# Designing a minibinder for a Pythium insidiosum protein

A phenylalanine on a loop, just after an arginine and an aspartate, marks this site on an integrase zinc-binding domain-containing protein from Pythium insidiosum. The target sequence may cover only one domain. All structures and outcomes here are computed, and none has been checked by experiment.

Target: MSVIKHLSDPSEQTLKELSPSYRSKLHRYALKNGLLMYRSVQDDNYRVVVPDSHDLKLEIMFEYHDVPSSGHRGREKAYLALSRDFYWSNQYKYVRKYLR

Starting binder: GEEDDDDDDFDDDDYDAYAPDDSADDIKKRLKRLARILTRLKARLAKRDTEDPDIKIFIKQLESYAKILKAELKAALAAEAADDQ

The 85-residue binder lays its second helix along the target's Asp55, Glu59 and Glu63, and its third across a greasy patch running from target Leu35 to Phe86. Every swap is in the binder. Each step is made on the best design so far and compared with it.

Step 1. What happens on changing aspartate 7 to tryptophan, leucine 41 to isoleucine, aspartate 54 to valine and serine 64 to valine? Prediction: affinity is about the same, and the swaps are dropped. Ile41 keeps leucine's contact with target Glu59 and adds Leu56, while Val64 settles against target Leu35, which serine only grazed. Position 54 still touches target Pro51, and position 7 stays free. The extra nonpolar contact brings no net gain.

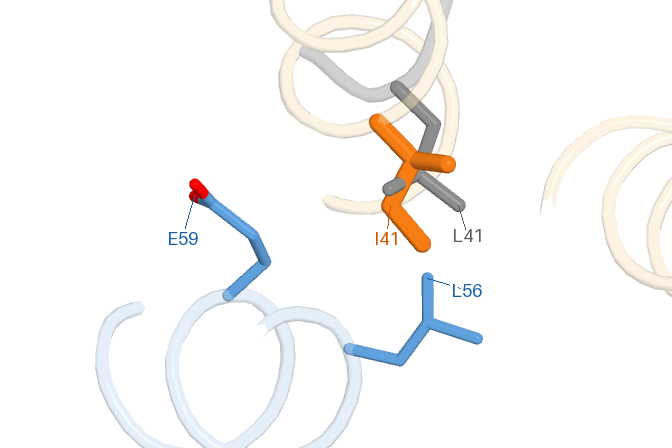
Leucine 41 to isoleucine beside target Leu56 and Glu59, with the old side chain gray, the new one orange and target residues blue. The close-ups each come from a single predicted structure, whose polar contacts are dashed; a bond that most other predictions lack is treated as absent in the text.

Step 2. How about glutamate 3 to leucine, arginine 36 to valine and arginine 48 to glutamate? Prediction: the modelled interaction holds level, and nothing is kept. Val36 still touches target Glu63 but cannot form arginine's salt bridge. The binder shifts and its Arg33 pairs with Glu63 instead, which may compensate. Positions 3 and 48 have no lasting partner.

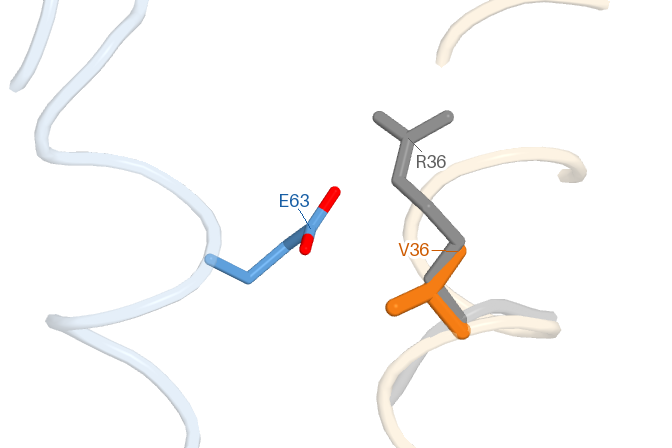
Arginine 36 to valine beside target Glu63.

Step 3. What follows from aspartate 4 to glutamine, tyrosine 15 to leucine and arginine 44 to histidine? Prediction: little changes, so the starting design stays. Leu15 rests on target Tyr79 as tyrosine did, and position 4 remains free. The shorter, mostly neutral His44 loses the salt bridges to target Asp55 and Glu59, suggesting that these are dispensable here.

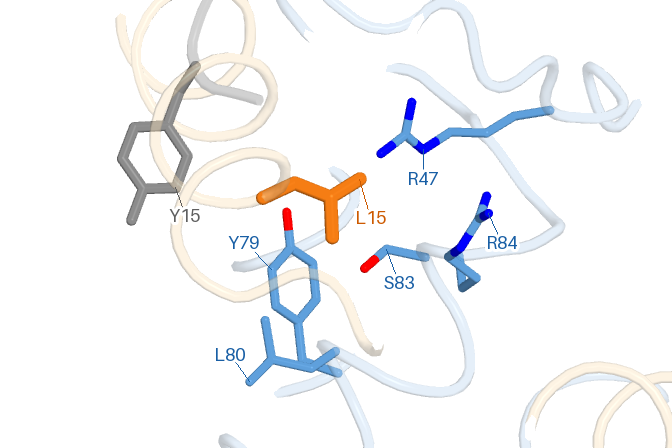
Tyrosine 15 to leucine near target Tyr79, Leu80 and Arg84, with the old binder laid onto the new pose.

Step 4. What comes of glutamate 2 to aspartate, aspartate 14 to histidine and arginine 48 to glutamine? Prediction: the effect is neutral, and the swaps are set aside. Asp14 only brushed target Val41 and Gln42, and histidine finds no regular partner. The other positions stay off the interface, although the binder shifts.

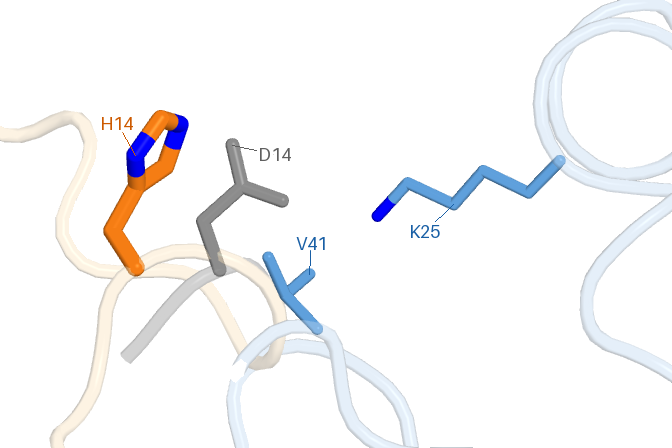
Aspartate 14 to histidine near target Lys25 and Val41.

Step 5. What about glutamate 2 to aspartate, aspartate 22 to asparagine, arginine 33 to histidine and phenylalanine 58 to leucine? Prediction: affinity hardly moves, and none is retained. The smaller Leu58 keeps target Pro51 and Leu56 but loses Val50, Ile60 and Phe86. Asn22 trades a salt bridge with target Arg84 for a hydrogen bond, and His33 preserves a hydrogen bond to target Glu63. As the binder shifts, its Asp21 and Asp26 engage Arg84, perhaps offsetting the losses.

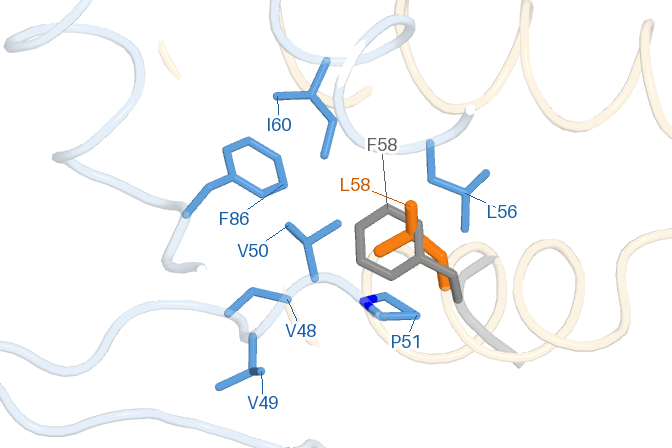
Phenylalanine 58 to leucine among target Val50, Pro51, Leu56, Ile60 and Phe86.

Step 6. What results from aspartate 7 to glutamate, aspartate 14 to leucine, arginine 30 to tyrosine and aspartate 54 to valine? Prediction: the modelled interaction gets weaker, and the swaps are discarded. Arg30 formed a salt bridge with target Asp85 despite lying near the positive Arg84. Tyrosine hydrogen-bonds to Arg84 but lets go of Asp85. That loss is the likeliest cause, since Val54 was tolerated in step 1 and positions 7 and 14 contribute little contact.

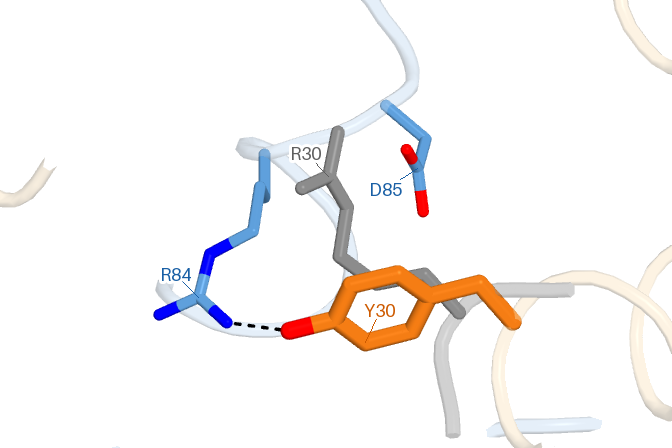
Arginine 30 to tyrosine beside target Arg84 and Asp85.

Step 7. How does the binder fare with aspartate 11 to asparagine, aspartate 13 to glutamate, aspartate 14 to asparagine and phenylalanine 58 to leucine? Prediction: affinity is essentially unchanged, and the starting design remains. The loop swaps alter only glancing contacts. The binder shifts, and Leu58 again touches just target Pro51 and Leu56, so the aromatic ring appears replaceable.

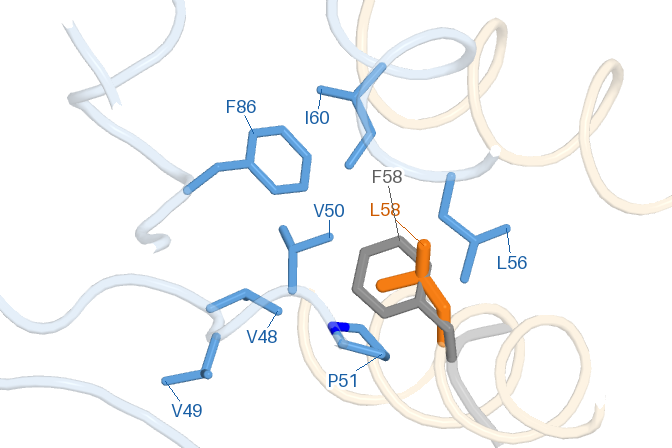
Phenylalanine 58 to leucine near target Pro51, Leu56 and Phe86.

Step 8. What happens with aspartate 16 to glutamate, arginine 30 to methionine, leucine 41 to lysine and tyrosine 65 to arginine? Prediction: the effect is strongly negative, and all are dropped. Met30 loses target Asp85. Arg65 pairs with that aspartate but gives up the ring's contacts with target Leu35 and Met37. Lys41 pairs with target Glu59, while binder Arg40 loses its own bridge there as the pose moves. Glu16 gains a bridge to target Arg28. New charge pairs seem a poor substitute for the original arrangement, though no single swap can be blamed.

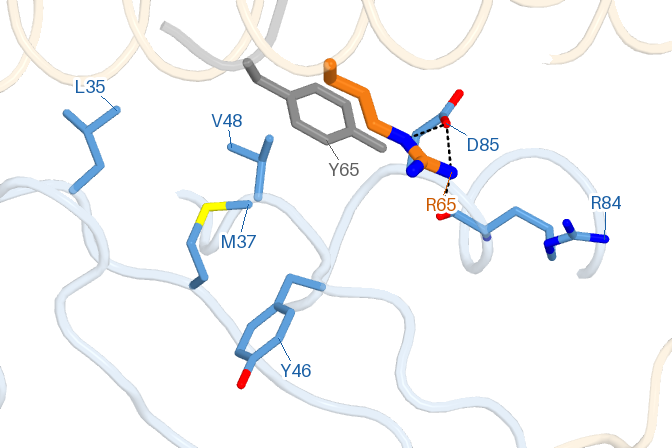
Tyrosine 65 to arginine among target Leu35, Met37, Val48 and Asp85.

Step 9. What about aspartate 4 to leucine, aspartate 8 to leucine, alanine 19 to glutamine and lysine 28 to arginine? Prediction: affinity is higher, and this becomes the best design so far. None of these positions had a lasting contact, and now Leu8 merely grazes target Asn90 and Lys93. Binder Asp13 gains a salt bridge to the target's Arg28, but the contacts do not clearly explain the improvement.

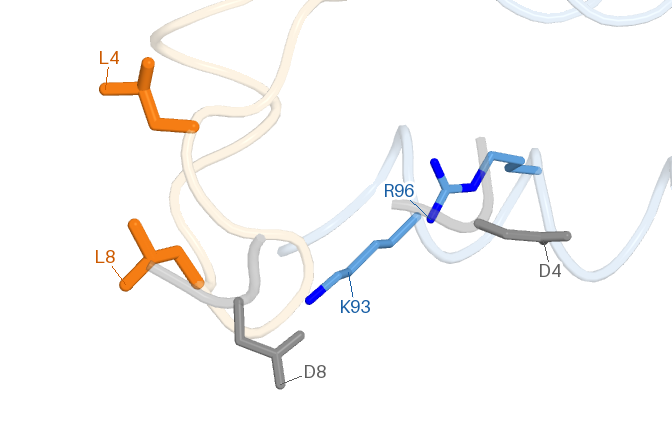
Aspartate 8 to leucine and aspartate 4 to leucine near target Lys93 and Arg96.

Step 10. What follows from tyrosine 18 to histidine, arginine 33 to histidine and arginine 36 to lysine? Prediction: the modelled interaction is much as before, so the step 9 design stays. His18 keeps target Leu80, leaves Arg84 and hydrogen-bonds to Arg47. Lys36 lacks arginine's salt bridge to target Glu63, but His33 hydrogen-bonds there, possibly making up for it. Binder Asp22 also loses its bridge to Arg84.

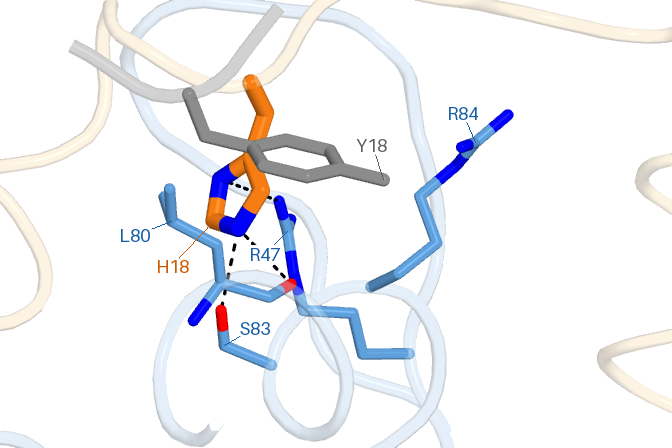
Tyrosine 18 to histidine near target Arg47, Leu80 and Arg84.

Step 11. What comes of arginine 30 to glutamine, leucine 41 to lysine, arginine 44 to valine and tyrosine 65 to phenylalanine? Prediction: affinity is far lower, and the swaps are rejected. The binder cannot be placed reliably, so its new contacts are unknown. Gln30 lacks the charge and Phe65 the hydroxyl that held target Asp85, a plausible double loss. Lys41 and Val44 also change the chemistry that faced target Glu59.

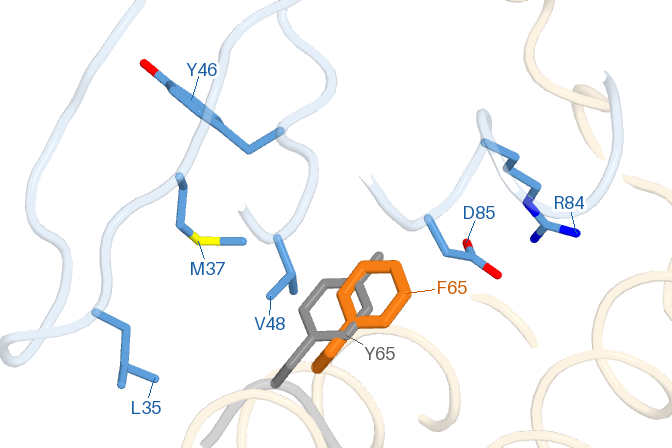
Tyrosine 65 to phenylalanine, drawn with target Leu35, Met37, Val48 and Asp85.

Step 12. How about glutamate 3 to leucine, tyrosine 18 to tryptophan and glutamine 61 to tryptophan? Prediction: there is no clear effect, and nothing carries forward. The broad Trp61 spreads over target Ile4, Leu35, Leu36 and Pro51, keeping glutamine's hydrogen bond to the Gly34 backbone but losing the one to Leu36. Trp18 leaves target Leu80 and Arg84, and Leu3 touches nothing consistently. Gains and losses may cancel.

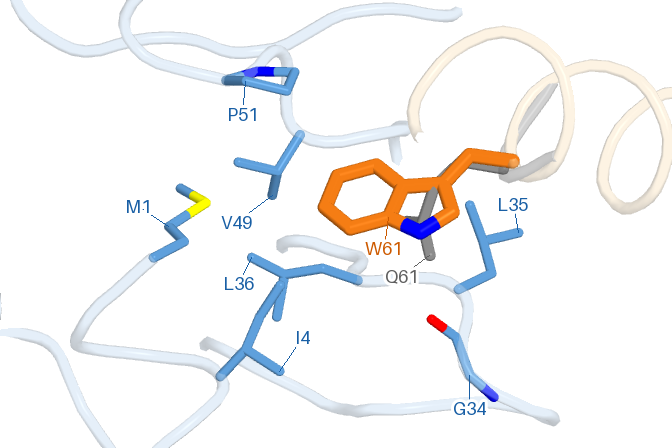
Glutamine 61 to tryptophan among target Ile4, Gly34, Leu35, Leu36 and Pro51.

Step 13. What results from glycine 1 to proline, leucine 34 to methionine and leucine 69 to glutamate? Prediction: the modelled interaction gets weaker, and these are dropped. The leucines lightly touched target Phe86 and Asp85 respectively, and neither replacement does. Position 1 stays free. Binder Tyr65 also loses its hold on Asp85, perhaps because Glu69 brings a repelling negative charge nearby.

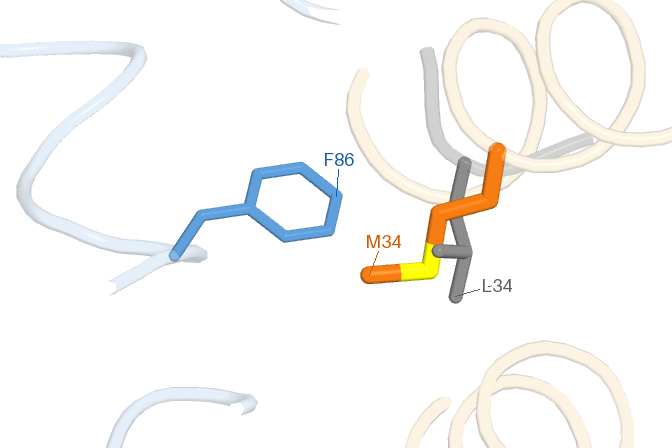
Leucine 34 to methionine near target Phe86.

Step 14. What happens on changing glutamate 2 to asparagine, leucine 34 to valine and serine 64 to leucine? Prediction: the effect is positive, making this the best design so far. Leu64 lies against target Gly34 and Leu35, reaching further than serine or the valine of step 1. Val34 skims target Phe86 as leucine did, and position 2 stays free. The added nonpolar contact is a plausible cause, though Leu64 is not tested alone.

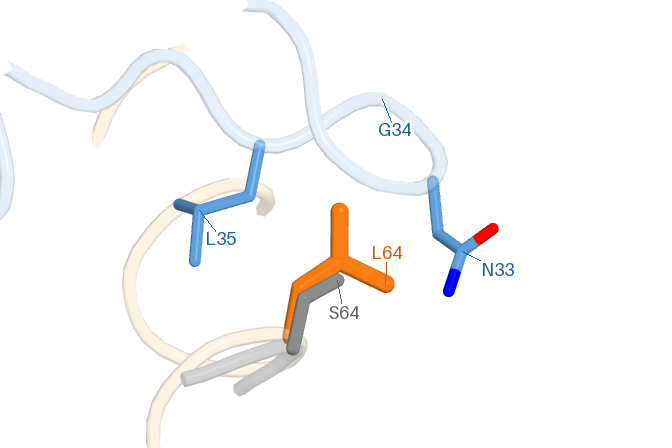
Serine 64 to leucine beside target Asn33, Gly34 and Leu35.

Step 15. What about aspartate 6 to asparagine, valine 34 to tyrosine, arginine 44 to lysine and phenylalanine 58 to isoleucine? Prediction: affinity falls sharply, so the step 14 design stays. Asn6 loses a salt bridge to target Arg96, while Lys44 keeps the bridge to target Glu59 and adds Asp55. Ile58 retains only target Pro51 and Leu56, but so did the tolerated leucine, so lost contact alone is an unlikely explanation. Bulky Tyr34 reaches target Asp85 and Phe86 and may disturb the fit, as binder Leu64 slips off target Gly34.

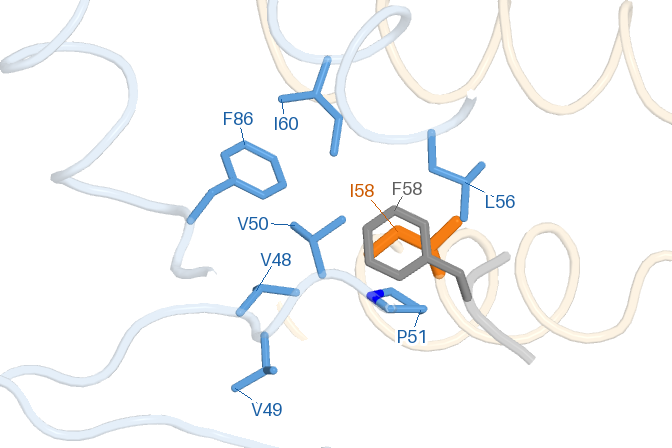
Phenylalanine 58 to isoleucine among target Val50, Pro51, Leu56, Ile60 and Phe86.

Step 16. How does the binder fare with aspartate 12 to alanine, aspartate 13 to alanine and tyrosine 18 to valine? Prediction: the modelled interaction stays level, and the swaps are not kept. Val18 loses target Leu80 and only brushes Asp43 and Arg84, while the alanines make fleeting contact at most. This loop seems to contribute little.

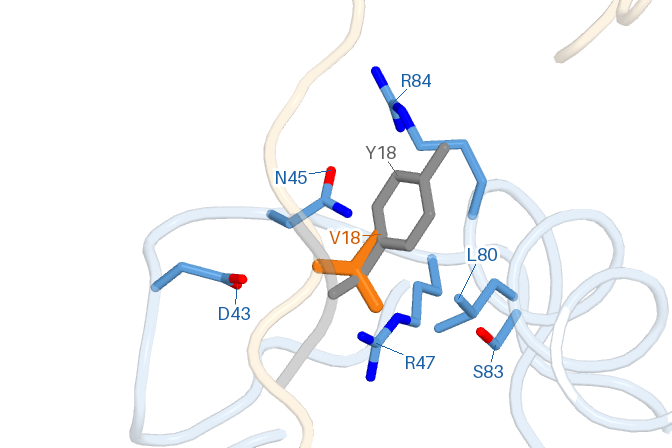
Tyrosine 18 to valine near target Asp43, Leu80 and Arg84.

Step 17. What follows from aspartate 22 to glutamine, arginine 40 to asparagine and leucine 62 to alanine? Prediction: affinity is lower, and the swaps are discarded. Asn40 replaces salt bridges to target Glu59 and Glu63 with hydrogen bonds and leaves Phe62. The small Ala62 no longer reaches target Phe86. Gln22 loses the bridge to target Arg84, but that loss was tolerated earlier, making positions 40 and 62 the likelier causes.

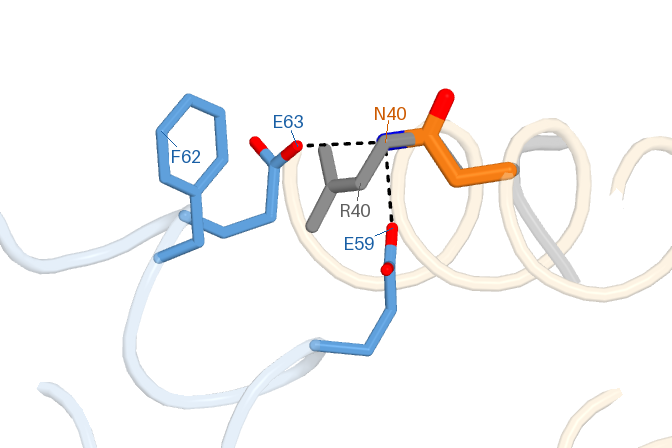
Arginine 40 to asparagine beside target Glu59, Phe62 and Glu63.

The best design overall comes from step 14 and includes the swaps of step 9. Its predicted affinity is higher than the starting binder's, and its interface is modelled with confidence.

Final binder: GNELDDDLDFDDDDYDAYQPDDSADDIRKRLKRVARILTRLKARLAKRDTEDPDIKIFIKQLELYAKILKAELKAALAAEAADDQ

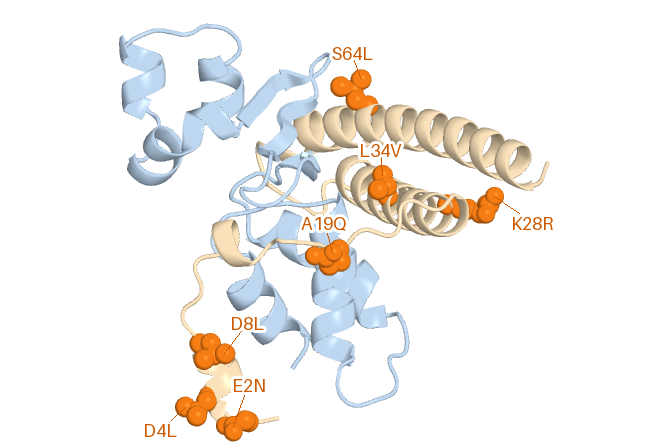
The whole final complex, with the target pale blue, the binder pale orange and side chains that differ from the start as orange spheres.

What does this target want? Since swaps always come in groups, each assignment is an inference. The predictions favor holding target Asp85 with both an arginine at binder position 30 and a tyrosine at 65, whose ring also covers target Leu35, Met37 and Val48. They favor a long, positive side chain at 40, facing target Glu59 and Glu63, and nonpolar ones along the greasy patch: leucine or isoleucine at 41, phenylalanine or leucine at 58, and leucine at 62 and 64. Binder Ile37 lies on target Ile60 and Phe86 but is never varied. Positions 18, 33 and 36 tolerate change.

The predictions argue against removing the charge at 30 or 40, or shrinking 62. Lysine at 41, tyrosine at 34, isoleucine at 58 and glutamate at 69 also appear only in designs with weaker modelled interactions.